# What One Protein Surface Asks of a Small Binder

The target is the Immunity MXAN-0049 protein domain-containing protein from *Cystobacter ferrugineus*. Immunity proteins generally protect bacteria from toxins.

Target sequence: MARYFELMDDRQSTSRWHLGVPVDEQGQEIDPWQFKHGRWIDLEGVPRFPLDVRGDPLDYCWAAFSIPVVHERVVQLFERMDVRDVQFIPVRIEGNEEPCFILNALRIIQCIDDARCRRVEYWKPEDDRPDKLGQYRVVSGLRIDLAKVGDARVFRPWGWRVALIVSEDLKQAMDAEGITGTRFVEV

The binder is a 68-residue helical miniprotein. Its starting sequence serves as the first working design.

Starting binder: NIIAEIISKAKSEDEVIDESNSLLKKYSSKTQKIILKDFYKYMKELRKLDPSKYEYAQFMYQFFFQNV

Predicted starting complex, target first:
């Protein structure tokens, strides 16, 4: 069976850039939660990311709220590999002329393997959040049930949408292409 | 700030999880969103911490982003 990896950003480099909260063309903050819902997004205009900390550009990075921002090299790689179920939203980065995009994953899969995770917790009635009952409150040491993911290449787990999951073949292609800024943890 | 104190004192991920749950239960949804924005500002300074403390901070950040 194919292996799968949580895709995170590199946190070891001290010279890398850091992107802030994106704004629309009117300077209003763009809702960062929308990029975790697994839905196509039609934005008015081109989002702009402030460069909160100057430094070396990365091909893959998390902006504020862990919004995945990628260089065109990543888009071209995904296209060559016929990776579906993603939307690349053109963006501008302050002081950067290279084409960059938000990576918006379009697929949500119910795949968390509770028994194999290091620690899971659910919202309970005593938490007084009726809107969240039965959903995950904590997932640590994330593990997935490979029987539930089929041949998916890029997706977020239902109930723990802060995680972005990629297939092994996609990870290996990104590594072979020398995509900077990635960090992978097997799930 | 309370977030920085939790991160600096944590000796395990489980301590971070327990403190994160405590903060989440203590505050309203409105206050949790304010904490998340303050946490983001703090995250910009975290690259000076050792790798294990950065991992703890990243978990807390995503925990609040997931649950707010």
């Amino acid at each position: 069976m194919a292996r799968y990896f949580e895709l995170m950003d590199d946190r070891q480099s001290t010279s890398r850039w850091h992107l802030g909260v994106p704004v629309d063309e009117q300077g209003q903050e763009i809702d960062p939660w929308q990029f975790k819902h697994g839905r196509w997004i039609d934005l008015e205009g081109v989002p702009r990311f402030p460069l909160d900390v100057r430094g070396d550009p990365l091909d893959y990075c998390w902006a504020a709220f862990s919004i995945p921002v990628v260089h065109e090299r990543v888009v071209q790689l995904f296209e060559r590999m016929d990776v579906r179920d993603v939307q690349f939203i053109p963006v501008r980065i302050e002081g950067n002329e290279e084409p960059c995009f938000i990576l918006n994953a379009l697929r949500i899969i119910q795949c968390i393997d509770d028994a194999r995770c290091r620690r899971v917790e659910y919202w309970k009635p005593e938490d007084d959040r009726p809107d969240k009952l039965g959903q995950y409150r904590v997932v640590s040491g994330l593990r997935i049930d490979l029987a539930k993911v089929g041949d998916a290449r890029v997706f977020r787990p239902w109930g723990w949408r802060v995680a972005l999951i990629v297939s092994e073949d996609l990870k290996q292609a990104m590594d072979a292409e020398g995509i900077t800024g990635t960090r992978f943890v097997e799930v | 700030n309370i977030i920085a104190e939790i991160i600096s004192k944590a000796k395990s991920e489980d301590e971070v999880i327990d403190e994160s749950n405590s903060l989440l239960k203590k505050y309203s949804s409105k206050t949790q969103k304010i904490i998340l924005k303050d946490f983001y500002k703090y995250m910009k300074e975290l690259r000076k911490l050792d790798p294990s403390k950065y991992e703890y901070a990243q978990f807390m950040y995503q925990f609040f982003f997931q649950n707010v």

Every structure, contact and ranking here comes from computation; nothing has been measured in a laboratory.

The target site mixes several characters. Arg118 and Arg119 make one part positively charged. Trp33 and Phe65 offer a broad greasy surface, with Trp160 and Val162 nearby. Loops carrying Arg11, Leu19 and Asp52 border the site.

Three binder helices meet it. Helix 2 brings acids (Glu13, Asp14, Asp18) to the target's arginines. Helix 3 places Leu36, Tyr40 and Lys44 near Trp33, the Leu19 loop and Asp52. Helix 4 runs from Tyr54 to Asn67 and supplies much of the remaining contact, including Phe65, which shares its number with a target residue.

Each candidate below is compared with the working design of that moment.

## 1. Tyr40 to Leu, Gln66 to Leu

This candidate makes two replacements, Tyr40 to Leu on helix 3 and Gln66 to Leu on helix 4. It ranks worse, and the working design stays. Tyr40 had hydrogen-bonded to the target's Asp52 and the backbone of its Leu19; Leu40 only packs, on Ala64 and Phe65. Gln66 had bonded to the backbone of Gly159 and Arg161; Leu66 keeps its packing on Trp160 and Val162 but not those bonds. Leucine has no polar group in its side chain, which probably matters here, though the pair cannot show which position costs more.

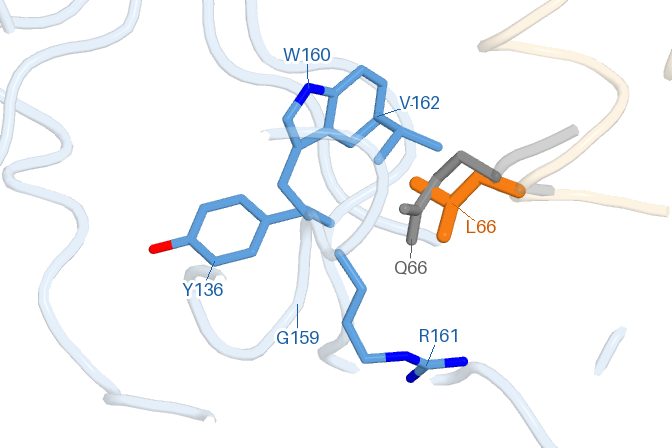
Close-up of Gln66 to Leu, with the old side chain in gray, the new one in orange and target residues Tyr136, Gly159, Trp160, Arg161 and Val162 in blue. The close-ups each come from a single predicted structure, whose polar contacts are dashed; the text counts only contacts that most of the models share.

## 2. Tyr40 to Arg

Here Tyr40 alone becomes Arg. The candidate ranks far worse and is set aside. Arg40 forms a salt bridge with the target's Glu29, but the bonds to Asp52 and the Leu19 backbone disappear, as does the packing on Ala64. Binder Lys44 also loses its salt bridge with Asp52. One new charge pair apparently does not repay what the tyrosine supplied by being both aromatic and polar.

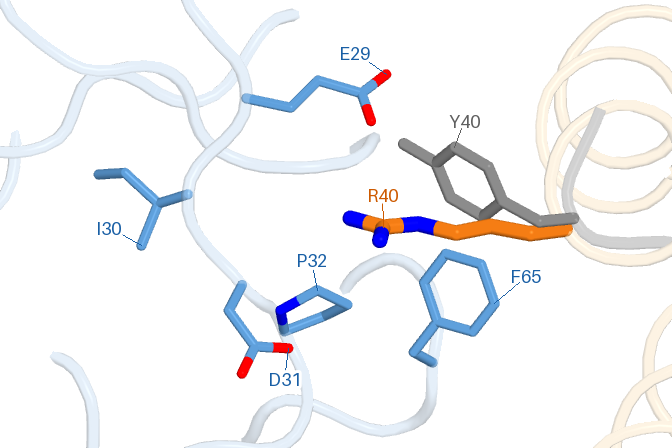
Close-up of Tyr40 to Arg, the old binder laid onto the new pose, with target residues Glu29, Ile30, Asp31, Pro32 and Phe65.

## 3. Gln66 to Asn

Near the end of helix 4, Gln66 becomes Asn, a shorter side chain with the same amide group. The ranking hardly moves, so the working design is kept. Asn66 still packs on the target's Trp160 but loses Val162 and the backbone bonds to Gly159 and Arg161. Binder Phe59 now packs on Trp160 as well, which may offset part of the loss.

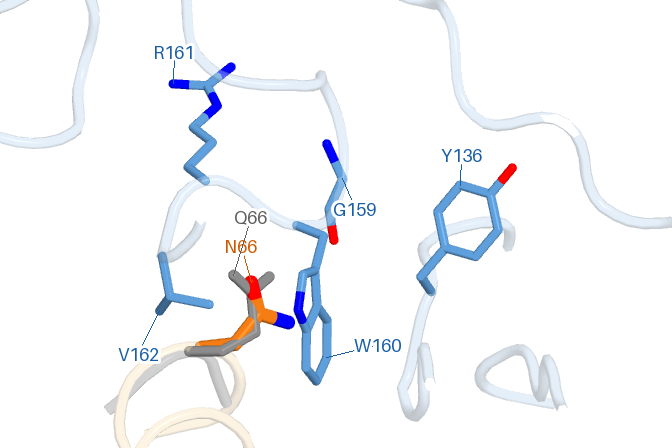
Close-up of Gln66 to Asn, with target residues Tyr136, Gly159, Trp160, Arg161 and Val162.

## 4. Tyr61 to Arg

Tyr61, in the middle of helix 4, becomes Arg. The result is about level, and the working design stays. Tyr61 packed on the target's Phe65 and bonded to its backbone; Arg61 packs on Trp62 instead. Elsewhere, Tyr40 loses its bond to the Leu19 backbone and Lys44 its salt bridge with Asp52, while Gln66 gains a bond to the Tyr136 backbone. A long side chain that finds another aromatic surface seems an adequate substitute.

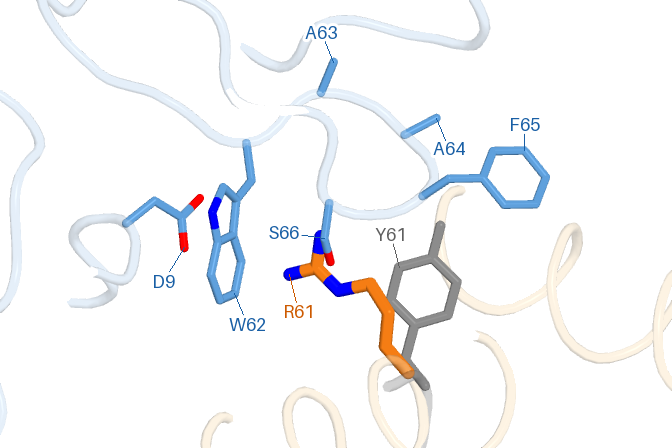
Close-up of Tyr61 to Arg, with target residues Asp9, Trp62, Ala63, Ala64, Phe65 and Ser66.

## 5. Gln62 to Met

Next, Gln62 on helix 4 becomes Met. This candidate ranks on a par with the working design, which is retained. Gln62 packed on the target's Trp62 and Val162; Met62 packs on Val162 and Ala163. Both side chains are similar in length, so a greasy one can plausibly fill the same role. Tyr61 gains contacts with Ser66, while Tyr40 and Lys44 lose some of theirs.

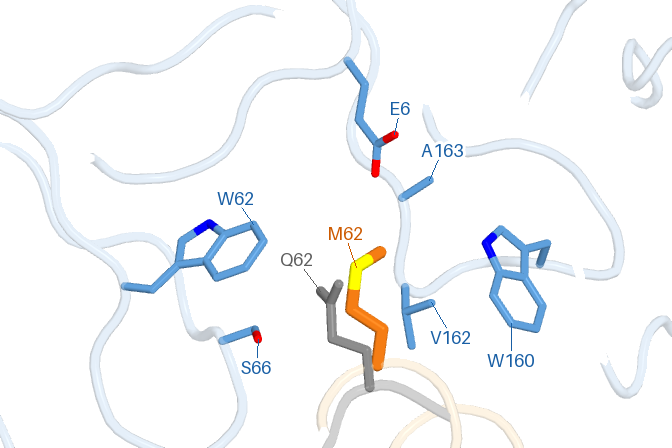
Close-up of Gln62 to Met, with target residues Glu6, Trp62, Ser66, Trp160, Val162 and Ala163.

## 6. Gln66 to Lys

Position 66 now changes from Gln to Lys. The candidate ranks worse and is not adopted. Lys66 packs on the target's Trp160 and bonds to the backbone of Tyr136, but it gives up Val162 and the backbone bonds to Gly159 and Arg161. It also sits close to the target's Lys132. Two positive charges repel, a likely reason why lysine fares less well than the neutral asparagine.

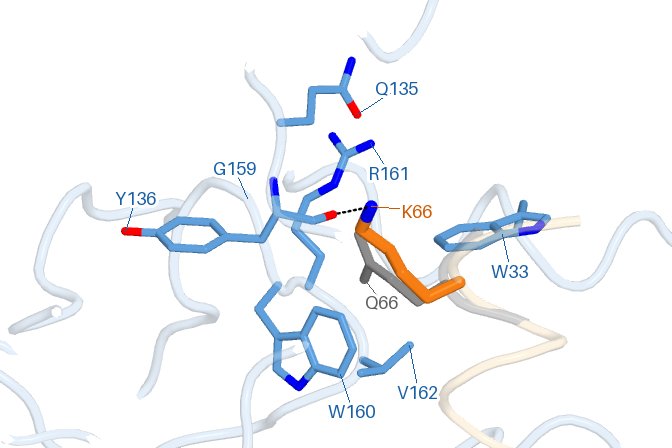
Close-up of Gln66 to Lys, with target residues Trp33, Gln135, Tyr136, Gly159, Trp160, Arg161 and Val162.

## 7. Asp14 to Gln, Tyr61 to Ser

Two helices change together: Asp14 to Gln on helix 2 and Tyr61 to Ser on helix 4. The candidate ranks far worse, and the working design stands. Asp14 had salt bridges to the target's Arg118 and Arg119; Gln14 keeps only a hydrogen bond to Arg119. Ser61 holds no lasting contact where Tyr61 met Phe65. The whole pose shifts, and Glu13 and Asn21 lose hydrogen bonds. Lost charge and lost bulk may both contribute, but this pair cannot separate them.

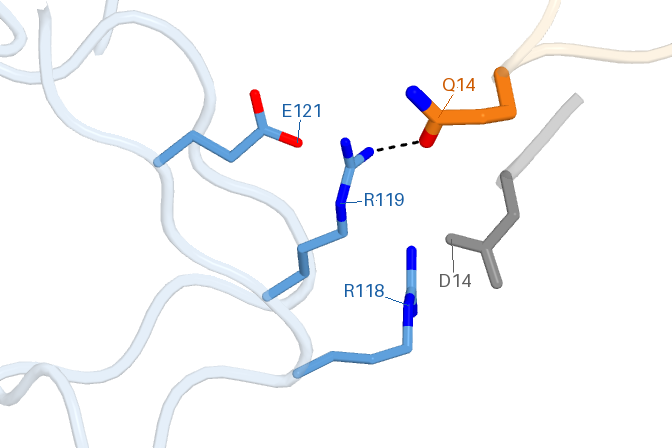
Close-up of Asp14 to Gln, with target residues Arg118, Arg119 and Glu121.

## 8. Leu24 to Tyr, Phe65 to Tyr

Tyrosine replaces both Leu24 on helix 2 and Phe65 at the end of helix 4. The ranking is worse, so neither replacement is carried forward. Tyr24 still packs on the target's Trp123 and gains a bond to Arg129, but it loses Arg137. Tyr65 keeps most of the greasy contacts of Phe65, missing Pro32, and its backbone bond moves from Trp33 to Lys36. These modest changes do not clearly explain the drop.

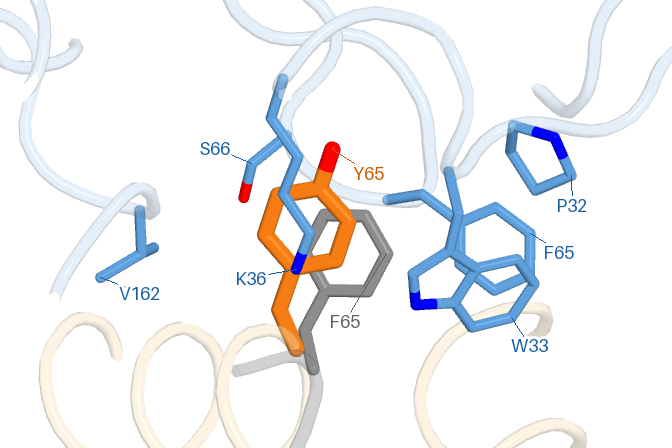
Close-up of Phe65 to Tyr, with target residues Pro32, Trp33, Lys36, Phe65, Ser66 and Val162.

## 9. Asp18 to Glu, Leu36 to His

Asp18 on helix 2 becomes Glu, and Leu36 on helix 3 becomes His. This candidate ranks far worse and is dropped. In the working design, Asp18 forms a salt bridge with the target's Arg119, and Leu36 packs on Trp33 and Phe65. The model gives no trustworthy placement for the changed binder, so there are no new contacts to compare. Histidine is more polar than leucine and may suit that greasy surface poorly, but the cause remains open.

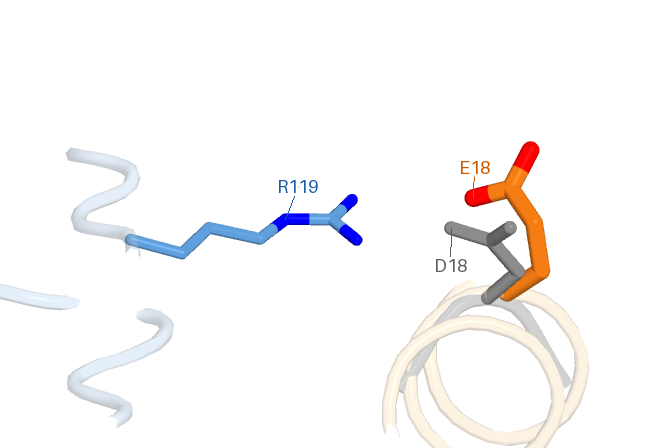
Close-up of Asp18 to Glu, with target residue Arg119.

## 10. Tyr54 to Arg

At the start of helix 4, Tyr54 becomes Arg. The candidate ranks far worse, leaving the working design in place. Tyr54 packed on the target's Arg11; Arg54 instead bonds to that residue's backbone. Bringing one positive side chain up to another is probably unfavorable. Farther away, Leu24 loses its packing on Trp123 and Arg137, so the damage is not purely local.

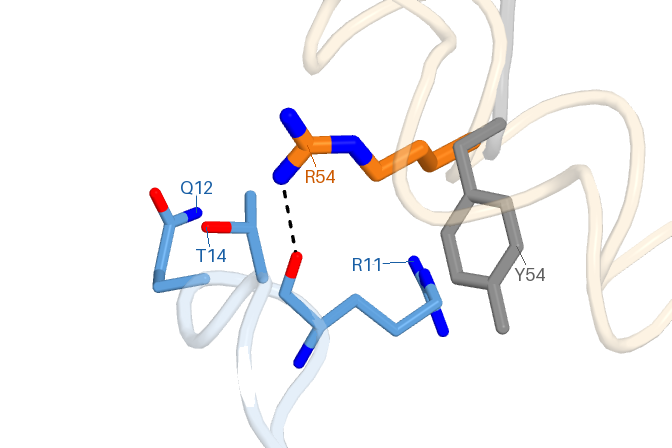
Close-up of Tyr54 to Arg, with target residues Arg11, Gln12 and Thr14.

## 11. Phe59 to Leu

Phe59 on helix 4 becomes Leu. It ranks worse, and the phenylalanine is kept. Phe59 touched the target's Val138 and Val139 only lightly, and Leu59 has no lasting contact at all. The smaller side chain may simply offer less surface. Changes elsewhere are mixed: Glu55 loses its salt bridge with Arg183, while Gln58 gains a bond to Ser66.

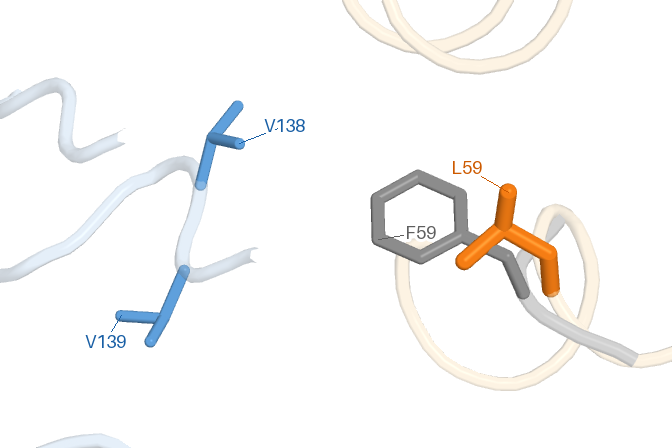
Close-up of Phe59 to Leu, with target residues Val138 and Val139.

## 12. Tyr61 to Ser, Gln66 to Ser

Serine replaces both Tyr61 and Gln66 on helix 4. The outcome is far worse, and the working design stays. Ser61 has no stable target contact. Ser66 packs on the target's Trp160 and forms a backbone bond to Lys132, but the side-chain bonds to Gly159 and Arg161 are gone. The pose shifts, and Glu13 loses its salt bridge with Arg118. Serine is small, so lost contact surface is a reasonable suspect, with the blame still shared between positions.

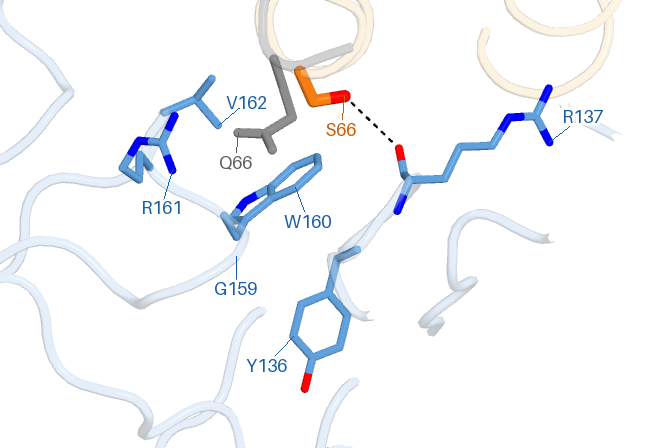
Close-up of Gln66 to Ser, with target residues Tyr136, Arg137, Gly159, Trp160, Arg161 and Val162.

## 13. Phe65 to Ile

Binder Phe65 becomes Ile. This candidate ranks better and becomes the new working design. Ile65 keeps the backbone bond to the target's Trp33 and packs on Lys36, Phe65 and Val162, though the listed packing on Pro32 and Trp33 is lost. Nearby, Gln62 gains a bond to Ser66. Isoleucine preserves the greasy character, but the contacts alone do not explain why it ranks above phenylalanine.

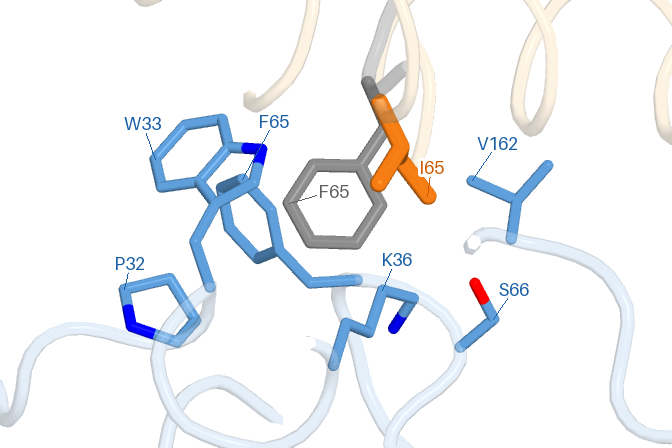
Close-up of Phe65 to Ile, with target residues Pro32, Trp33, Lys36, Phe65, Ser66 and Val162.

## 14. Tyr54 to Phe, Tyr61 to Lys

Starting from the Ile65 design, Tyr54 becomes Phe and Tyr61 becomes Lys. The two designs rank about equally, and the working design is unchanged. Phe54 packs on the target's Arg11 just as Tyr54 did, which suggests that the aromatic ring matters more than the hydroxyl. Lys61 only grazes Trp62 and Ser66, in place of Tyr61's contacts with Phe65. Tyr40 and Lys44 also lose contacts, yet the ranking holds.

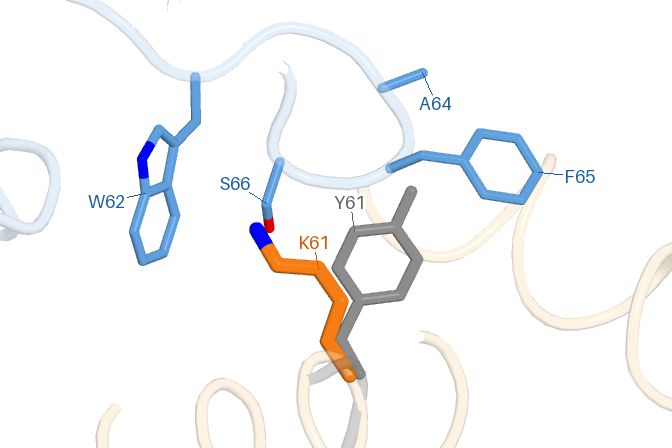
Close-up of Tyr61 to Lys, with target residues Trp62, Ala64, Phe65 and Ser66.

## 15. Lys33 to Tyr, Lys44 to Ile

Two lysines on helix 3 are replaced, Lys33 by Tyr and Lys44 by Ile. The pair ranks better, and both replacements enter the working design. Lys33 packed only on the target's Trp33; Tyr33 packs on Pro32, Trp33 and Phe65 and bonds to Glu29. Ile44 keeps the packing on His18 and Val53 but gives up the salt bridge with Asp52. An aromatic side chain suits the greasy surface around Trp33, a plausible source of the gain, though the two effects are not isolated.

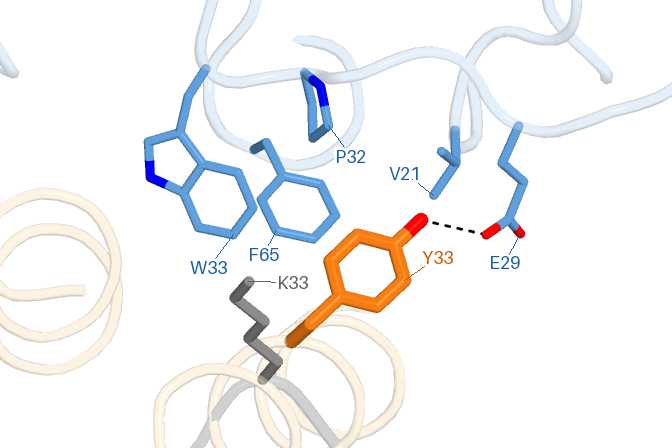
Close-up of Lys33 to Tyr, with target residues Val21, Glu29, Pro32, Trp33 and Phe65.

## 16. Gln58 to Glu, Gln62 to Met

On helix 4 of the updated design, Gln58 becomes Glu and Gln62 becomes Met. The ranking is essentially unchanged, so neither is adopted. Glu58 forms salt bridges with the target's Arg11 and Arg183, but Glu55 loses its own to the same two arginines, and Glu58 also sits near Asp9. The charge pairing appears to be moved rather than added. Met62 still packs on Trp62 and Val162 but drops Gln62's hydrogen bonds.

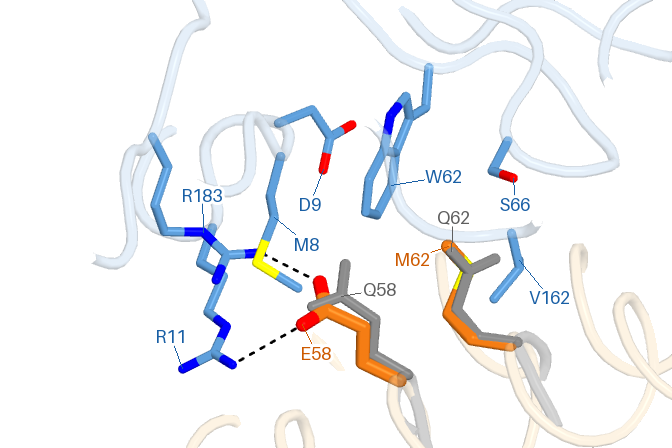
Close-up of Gln58 to Glu and Gln62 to Met, with target residues Met8, Asp9, Arg11, Trp62, Ser66, Val162 and Arg183.

## 17. Gln58 to Glu, Gln66 to Asn

Gln58 to Glu returns, now joined by Gln66 to Asn. Again there is no clear difference in rank, and the working design remains. Glu58 pairs with the target's Arg11 and Arg183, while Glu55 loses Arg183. Asn66 packs on Trp160 and Val162 and bonds to the backbone of Tyr136 and Arg161, no longer to Gly159. The shared amide group probably lets asparagine stand in for glutamine.

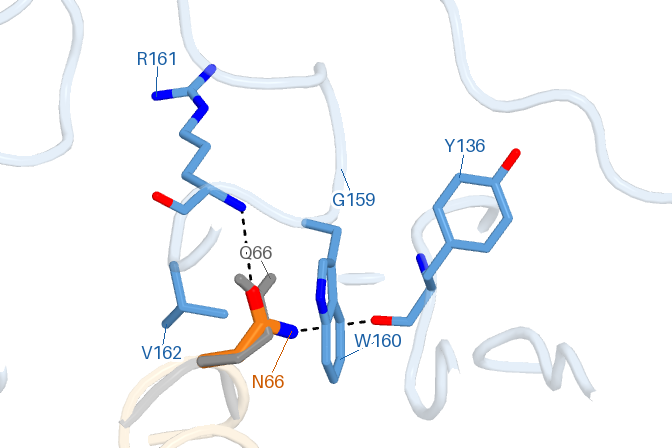
Close-up of Gln66 to Asn, made together with Gln58 to Glu, with target residues Tyr136, Gly159, Trp160, Arg161 and Val162.

## 18. Gln66 to Asn

Finally, Gln66 to Asn is made alone in the updated design. It ranks about the same and is not carried forward. Asn66 keeps its backbone bond to the target's Lys132 and its packing on Trp160 and Val162. Its side chain reaches the backbone of Tyr136 and Arg161, where Gln66 reached Gly159, Arg161 and Val162. One set of polar contacts largely replaces another, consistent with the level result.

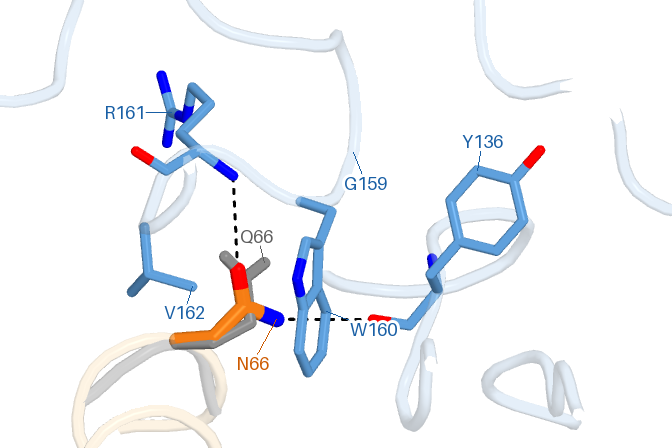
Close-up of Gln66 to Asn, made alone, with target residues Tyr136, Gly159, Trp160, Arg161 and Val162.

## The best design and its lessons

The best-ranked design carries Lys33 to Tyr, Lys44 to Ile and Phe65 to Ile, and ranks better than the start.

Final binder: NIIAEIISKAKSEDEVIDESNSLLKKYSSKTQYIILKDFYKYMIELRKLDPSKYEYAQFMYQFFIQNV

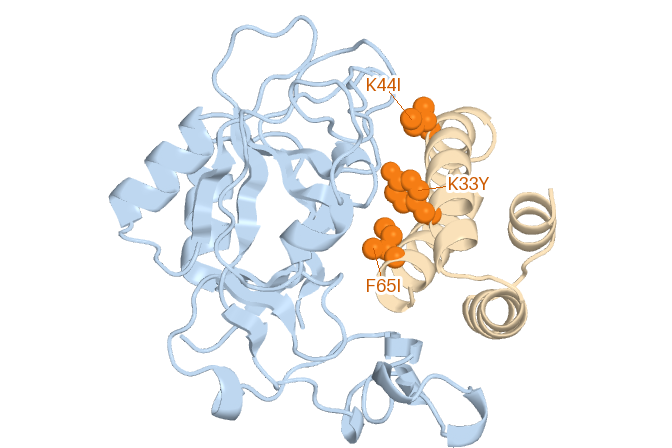
The whole final complex, with the target in pale blue, the binder in pale orange and the side chains that differ from the start as orange spheres.

The predictions favor a binder that matches each part of this target with its own chemistry. On helix 2, acids at 13, 14 and 18 face the target's Arg118 and Arg119. Removing the charge at 14 accompanied a far worse rank, though Tyr61 changed too.

On helix 3, position 40 favors tyrosine, which combines packing with polar contact; arginine there ranks far worse. Tyrosine at 33 and isoleucine at 44 are favored as a pair, beside Leu36 on the greasy surface of Trp33 and Phe65.

On helix 4, position 54 favors an aromatic side chain against Arg11 and disfavors arginine. Position 59 prefers phenylalanine to leucine. Position 61 tolerates arginine and, alongside another replacement, lysine; serine appeared only in pairs that ranked far worse. Position 62 accepts glutamine or methionine. Position 65 favors isoleucine over phenylalanine. Position 66 suits glutamine or asparagine, while lysine ranks worse, as does leucine in its one paired test.

The main things to avoid are positive charge beside the target's Arg11 or Lys132, and a trade of tyrosine's mixed contacts at 40 for a single salt bridge.